The target is the UPF0325 protein VFMJ11_2099 from Aliivibrio fischeri: MYPHLVSLGISEPEKIERYSLRQEAHKDILKIYFSKQKGELFAKSVKFKYPRQVKNVLVDSGSHRYKETTEINRNLTLIIDELNKITRPEKETPTDVKKKILKDLRHLEKVVASKIEEIEKDLEKL

The starting design is a minibinder of 71 residues: GPDFEAEVDRFIANATEEDEARITASSILQRLLDVARNSPSSRERRQALRLIARIALFAYLKFGMIFDPNN

This is the structural model for those sequences.
């Protein structure tokens, strides 16, 4: 029941793993990441760009003075509401990613060491 | 063997589009993982791991791509 995600062309919203939202100048960039398939090193993702809307907001009706402001696109707000029902926004920092990379590499090194021990034991039986 | 350091340098210097970068990085990383997993040389395995870390960090910083070698 995610009509706004479906309107973006996302037919299987349940496969969404996470999303990120960032601002570049006058645009909001939404990136949606799907569950990684076995054997893939990077999750597939889709990216959407939403220009912010410029509005004039009355700040003093007596002088008819207006102030220009920018607002998040309404469709984007609705999409984010649906995404928050499925998952949580991306909050990883560069430091967190460095730690994850190192952890994955240390795990790989241990797997290789274990395989070498198995081979050495097998060769001793010969 | 292959000059992975030069290949990684060229990828980092030339990557501009995320979909192409994902495909290219995945190709390089799969081959580096093969070296890290299967090479009989400790020096080669450690060099492969160093290059994997370098590509993975670049892909994250430039494109927001998160490297995950686990099945």

The site combines a target loop bearing Leu41 and Phe42, strands bearing Arg22, Lys31 and Tyr33, and a helical face running from Pro94 to Ile116. The binder lays helix 2 against the loop and helix 3 against the helical face, while its tail, residues 64 to 71, touches all three parts. Every structure and outcome here is computed rather than measured, with effects on binding read from models of the complex. Each candidate makes substitutions in the working design, the best binder so far, and is compared with it.

What does A56F+N71W do, changing helix 3 and the tip of the tail?

Result: It is predicted to impair binding and is dropped. Binder Ala56 lay against target Ile101, and binder Asn71 against target Lys38, but now the model finds no reliable placement. Added bulk may be responsible, at either position.

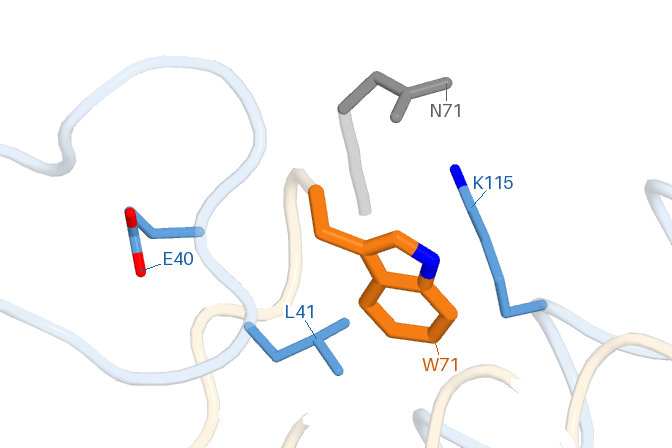
N71W near target Glu40, Leu41 and Lys115, with the old binder laid onto the new pose, the old side chain gray, the new orange and target residues blue. These views use one predicted model apiece and draw its polar contacts as dashes; some don't hold up in repeat predictions, and the text doesn't count them.

How does G64E+I66P fare at the start of the tail?

Result: The pair is predicted to boost binding and becomes the working design. Binder Glu64 keeps glycine's backbone hydrogen bond to target Tyr33, adds one to Lys31, and forms salt bridges with target Arg22 and Lys47. Binder Pro66 rests on target Tyr33, where isoleucine touched Arg18 and Lys100. An acid plausibly suits these basic strands, and proline may stiffen the tail, but their contributions cannot be separated.

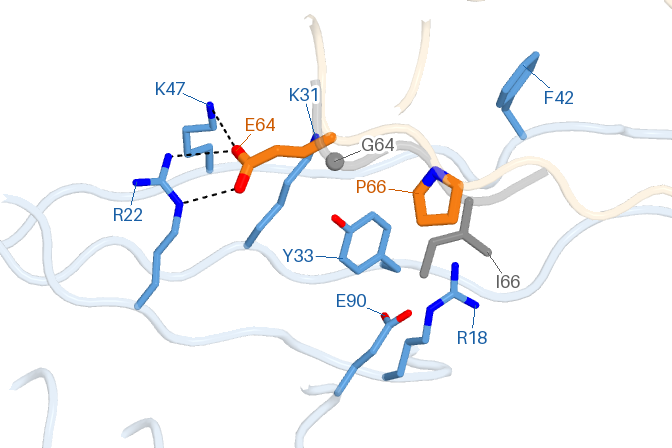
G64E+I66P among target Arg18, Arg22, Lys31, Tyr33 and Lys47.

What follows from A53F+L61D in helix 3?

Result: This candidate is predicted to bind more tightly, and both substitutions are carried forward. Binder Ala53 and Leu61 hardly reached the target. Now the ring at 53 meets target Leu105, and the aspartate at 61 pairs with target Lys98. Either the nonpolar contact or the charge pair could supply the gain.

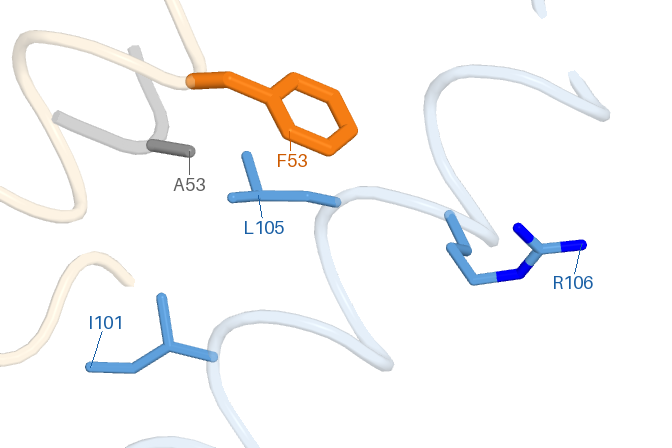
A53F beside target Ile101, Leu105 and Arg106.

What happens with Y60D, also in helix 3?

Result: A large predicted loss rules it out. Binder Tyr60 covered target Val97 and Ile101, whereas aspartate leaves the complex without a dependable pose. A short, charged side chain is probably a poor cover for this nonpolar patch.

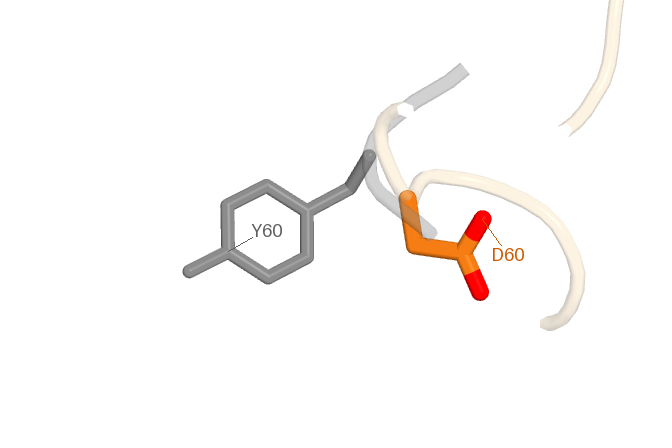
Y60D, with the old binder laid onto the new pose and no target residue near enough to draw.

What is the effect of A36I+N71T, in helix 2 and the tail?

Result: Predicted binding is about the same, so neither is kept. Binder Ile36 reaches target Leu108, where alanine only grazed Val112. Binder Thr71 gives up asparagine's contact with target Lys38 and its hydrogen bond to the Gly39 backbone. The two effects may cancel.

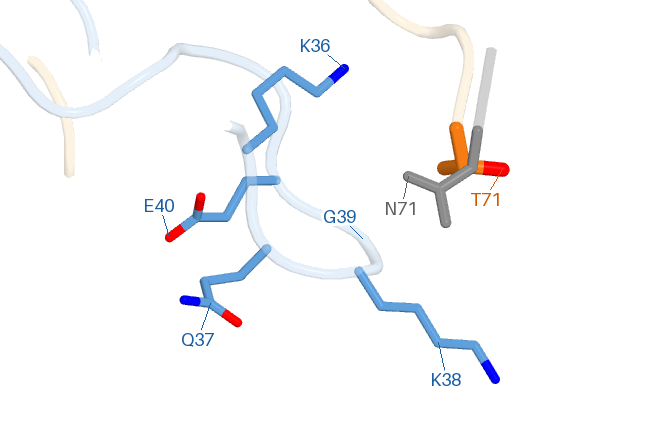
N71T by the target loop from Lys36 to Glu40.

How does S26T+Y60E, in helices 2 and 3, compare?

Result: It is less likely to bind, by the model, and is set aside. Binder Thr26 meets target Leu41, which serine scarcely reached, but binder Glu60 has no stable contact in place of tyrosine's with target Val97 and Ile101, and the binder shifts. Losing the ring is the likelier cause, though the pair does not isolate it.

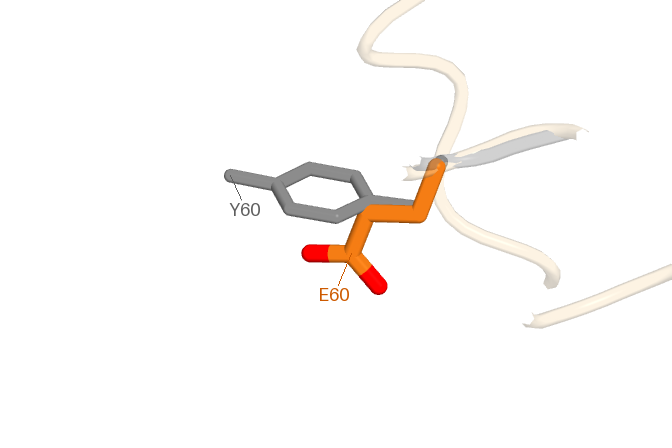
Y60E, with the old binder laid onto the new pose and no target residue within drawing range.

What does N70H do in the tail?

Result: It leaves predicted binding essentially unchanged and is not adopted. Binder Asn70 only brushed target Lys36 and Asp104, while histidine makes a backbone hydrogen bond to the former and a hydrogen bond to the latter. Such bonds may earn little because they replace bonds to water.

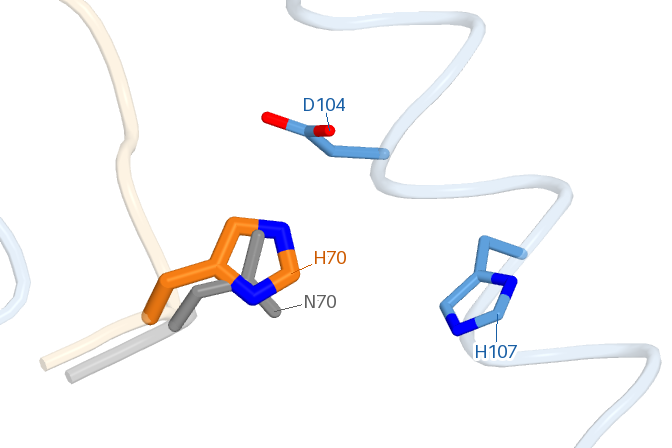
N70H near target Asp104 and His107.

What comes of L57E+Y60F in helix 3?

Result: The prediction is about level, and the working design stays. Binder Glu57 trades leucine's contact with target Leu102 for a salt bridge to Lys98. Binder Phe60 lies on target Pro94, Val97 and Lys98, much the same area tyrosine covered, suggesting that the ring matters more than its hydroxyl.

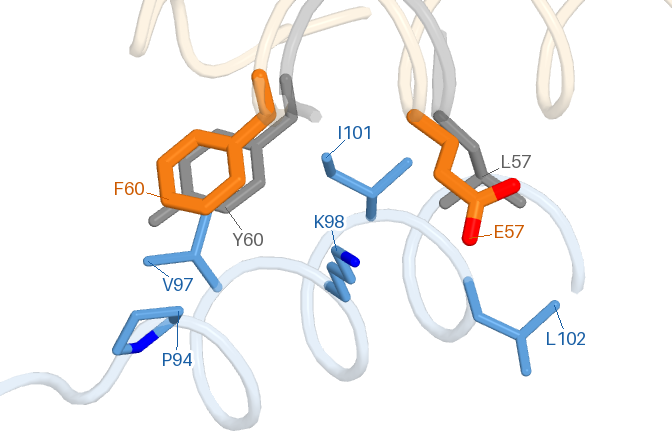
L57E+Y60F against target Pro94, Val97, Lys98, Ile101 and Leu102.

How does L33F in helix 2 turn out?

Result: It is predicted to diminish binding, so leucine stays. Both side chains touch target Leu41 and Leu108, but with phenylalanine, binder Gln30, Ile52 and Ala56 each lose a packing contact. The larger ring may disturb the fit around it.

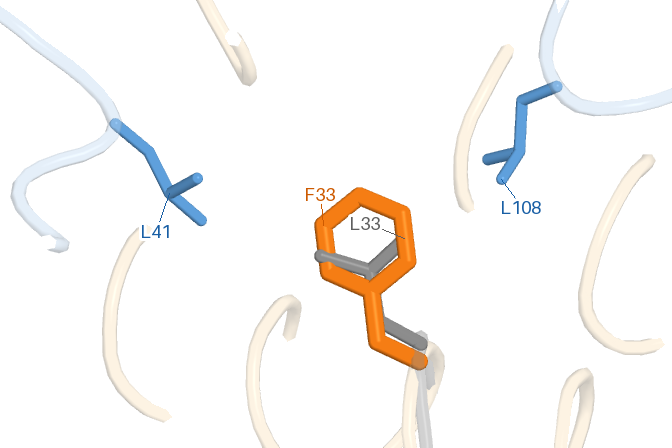
L33F with target Leu41 and Leu108.

What about Q30R+N70S, in helix 2 and the tail?

Result: This candidate is predicted to bind slightly more weakly and is dropped. Binder Gln30 lay against target Leu41 and hydrogen-bonded to the Gly39 backbone, while arginine only skims that loop. Binder Ser70 gains a backbone hydrogen bond to target Lys36, perhaps too little to compensate.

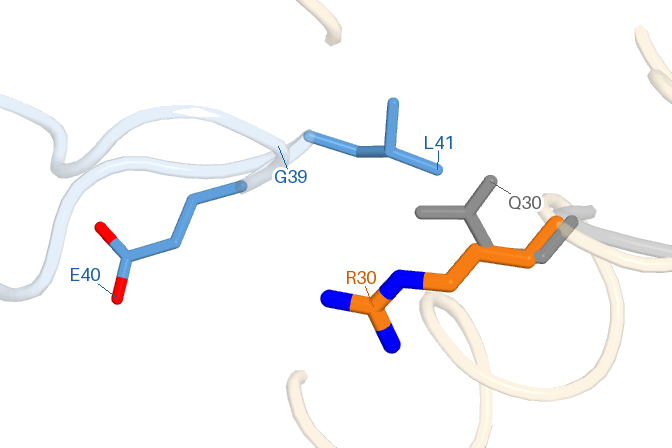
Q30R beside target Gly39, Glu40 and Leu41.

What does F67I do in the middle of the tail?

Result: It is predicted to impair binding severely and is rejected. Binder Phe67 spanned Leu41 and Phe42 of the target loop and Leu105 of the target helix. Isoleucine hardly reaches them, and binder Gln30 also loses its hold on the loop. Being hydrophobic seems insufficient here without the ring's reach and shape.

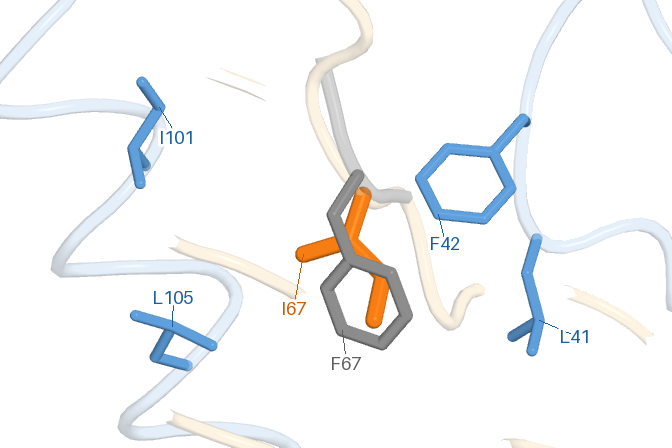
F67I among target Leu41, Phe42, Ile101 and Leu105.

How does F53L in helix 3 fare?

Result: A slight predicted gain makes it part of the working design. Binder Leu53 touches target Leu102 as well as Leu105, the ring's partner, and binder Tyr60 picks up target Pro94. The smaller side chain may let the helices settle together a little better.

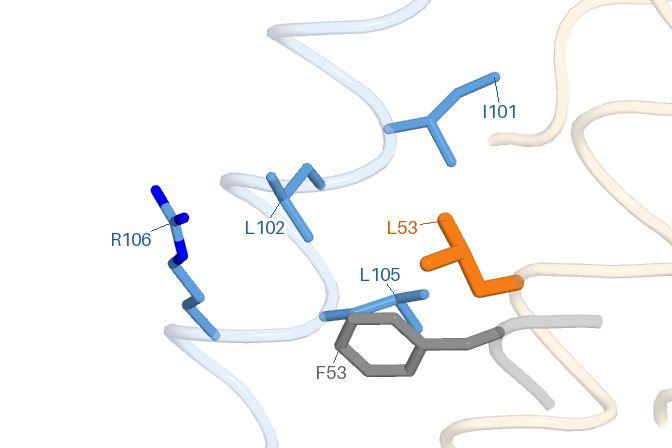
F53L facing target Ile101, Leu102, Leu105 and Arg106.

What happens with L29V+Y60W, in helices 2 and 3?

Result: The pair is far less likely to bind, by the model, and is discarded. Binder Val29 touches target Leu41 and Phe42, as leucine did. Binder Trp60 keeps target Val97 and Lys98 and exchanges Pro94 for Ile101. These similar contacts neither explain so large a loss nor show which substitution causes it.

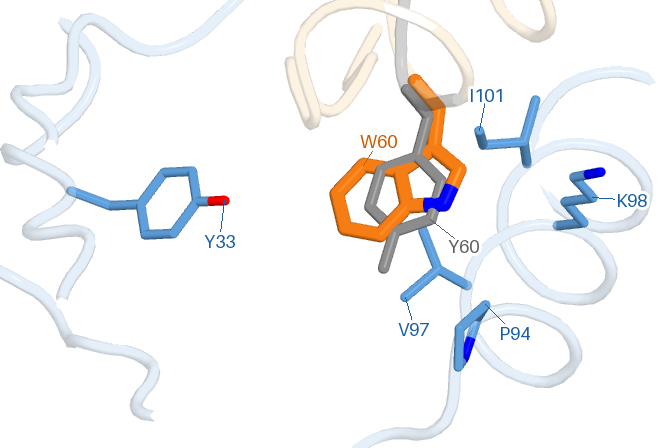
Y60W near target Tyr33, Pro94, Val97, Lys98 and Ile101.

What is the effect of L53F+M65L, in helix 3 and the tail?

Result: It is predicted to diminish binding and is not kept. Restoring binder Phe53 gives up target Leu102, while binder Leu65 rests on target Phe42 just as methionine did. The reversal probably costs a little, and leucine's branched shape at 65 may cost more.

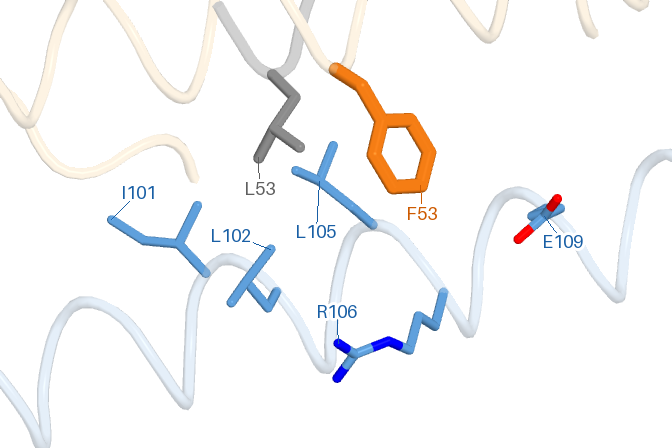
L53F with target Ile101, Leu102, Leu105, Arg106 and Glu109.

What follows from E18Q in helix 2?

Result: A predicted loss is probable, though uncertain, and glutamate stays. Binder Glu18 formed a salt bridge with target Lys31 and a hydrogen bond to Ser45. Glutamine hydrogen-bonds to both but has no charge, which hints that the charge pair is useful.

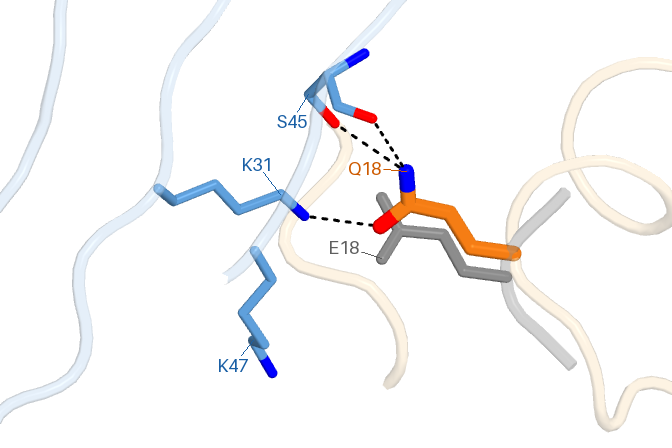
E18Q beside target Lys31, Ser45 and Lys47.

How does L53F+E64D, in helix 3 and the tail, compare?

Result: The model sees no clear change in binding, and the working design stands. Binder Phe53 again loses target Leu102. Binder Asp64 preserves glutamate's backbone bonds and its salt bridge to target Arg22, and adds hydrogen bonds to target Ser20 and Tyr33, possibly offsetting the small cost at 53.

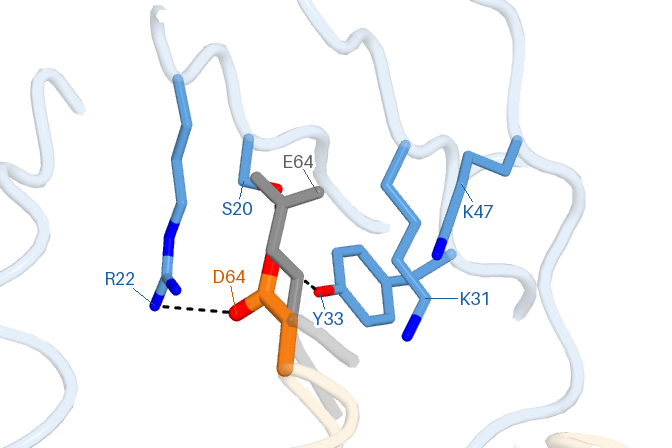
E64D among target Ser20, Arg22, Lys31, Tyr33 and Lys47.

What does N71Y do at the tip of the tail?

Result: Predicted binding holds about steady, so asparagine remains. Binder Tyr71 keeps the contact with target Lys38 and adds Gln37, but gives up the hydrogen bond to the target's Gly39 backbone. This end of the chain appears able to trade one interaction for another.

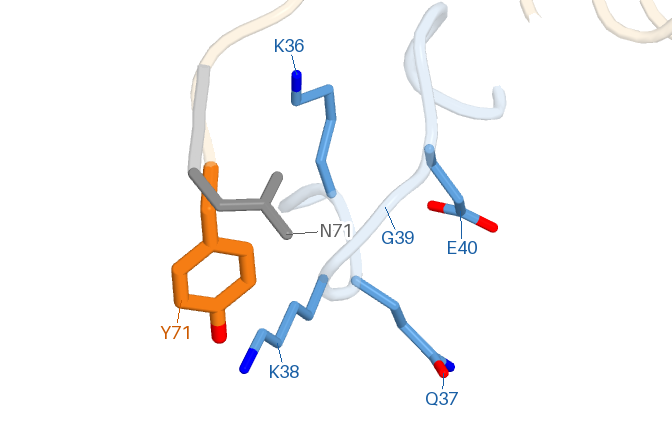
N71Y along the target loop from Lys36 to Glu40.

What comes of Y60E alone?

Result: The candidate is predicted to bind more weakly and is dropped. Of tyrosine's contacts with target Pro94, Val97 and Lys98, glutamate retains only Val97, and it forms no salt bridge with the lysine. This supports the inference that the patch prefers a ring to an acid.

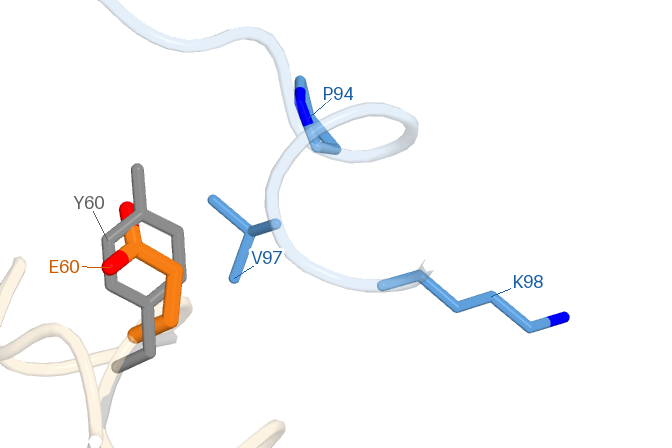
Y60E facing target Pro94, Val97 and Lys98.

How does L53A+E64D, in helix 3 and the tail, turn out?

Result: It is predicted to bind about equally well and is not adopted. Binder Ala53 barely reaches target Leu102 and Leu105, where leucine packed, while binder Asp64 again adds hydrogen bonds to target Ser20 and Tyr33. Either aspartate compensates, or packing at 53 contributes only modestly.

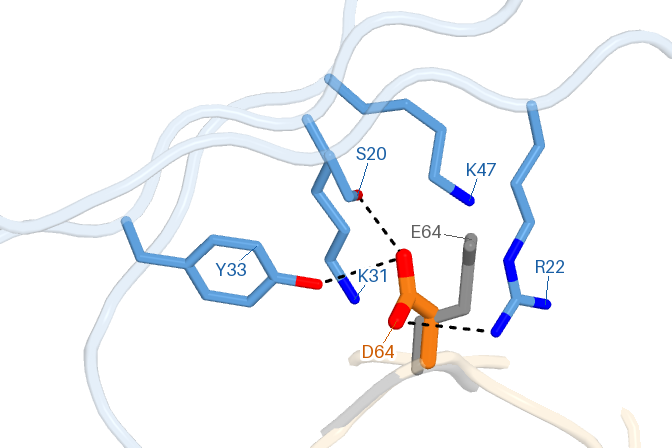
E64D with target Ser20, Arg22, Lys31, Tyr33 and Lys47.

The best design overall carries A53L+L61D+G64E+I66P. It is predicted to bind far more tightly than the start, with moderate confidence in the modelled interface. Its sequence is: GPDFEAEVDRFIANATEEDEARITASSILQRLLDVARNSPSSRERRQALRLILRIALFAYDKFEMPFDPNN

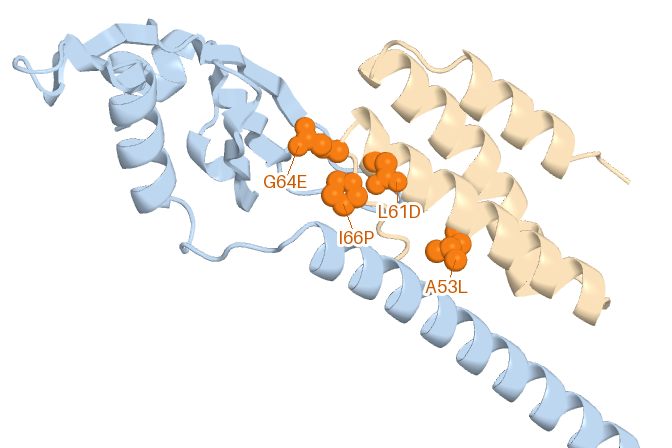
The whole final complex, target pale blue and binder pale orange, with side chains that differ from the start as orange spheres.

Against this target, the predictions favor a closely fitted hydrophobic center with acids at its edges. Binder position 67 wants phenylalanine, which links target Leu41 and Phe42 to the target helix. Binder position 60 wants a ring over target Pro94, Val97 and Lys98: tyrosine, or perhaps phenylalanine. Around these, the models favor keeping binder Leu29, Gln30, Leu33 and Met65 against the target loop, although only Leu33 was tested alone. Leucine has a slight edge over phenylalanine at binder position 53.

At the edges, the favored arrangement puts glutamate or aspartate at binder position 64 opposite target Arg22, proline at 66 on target Tyr33, aspartate at 61 opposite target Lys98, and probably glutamate at 18 opposite target Lys31. The support for 61, 64 and 66 comes from paired substitutions. Binder positions 70 and 71 offer little predicted gain. The predictions argue against an acid at binder position 60, isoleucine at 67 and phenylalanine at 33, and against the combinations A56F+N71W, L29V+Y60W and L53F+M65L.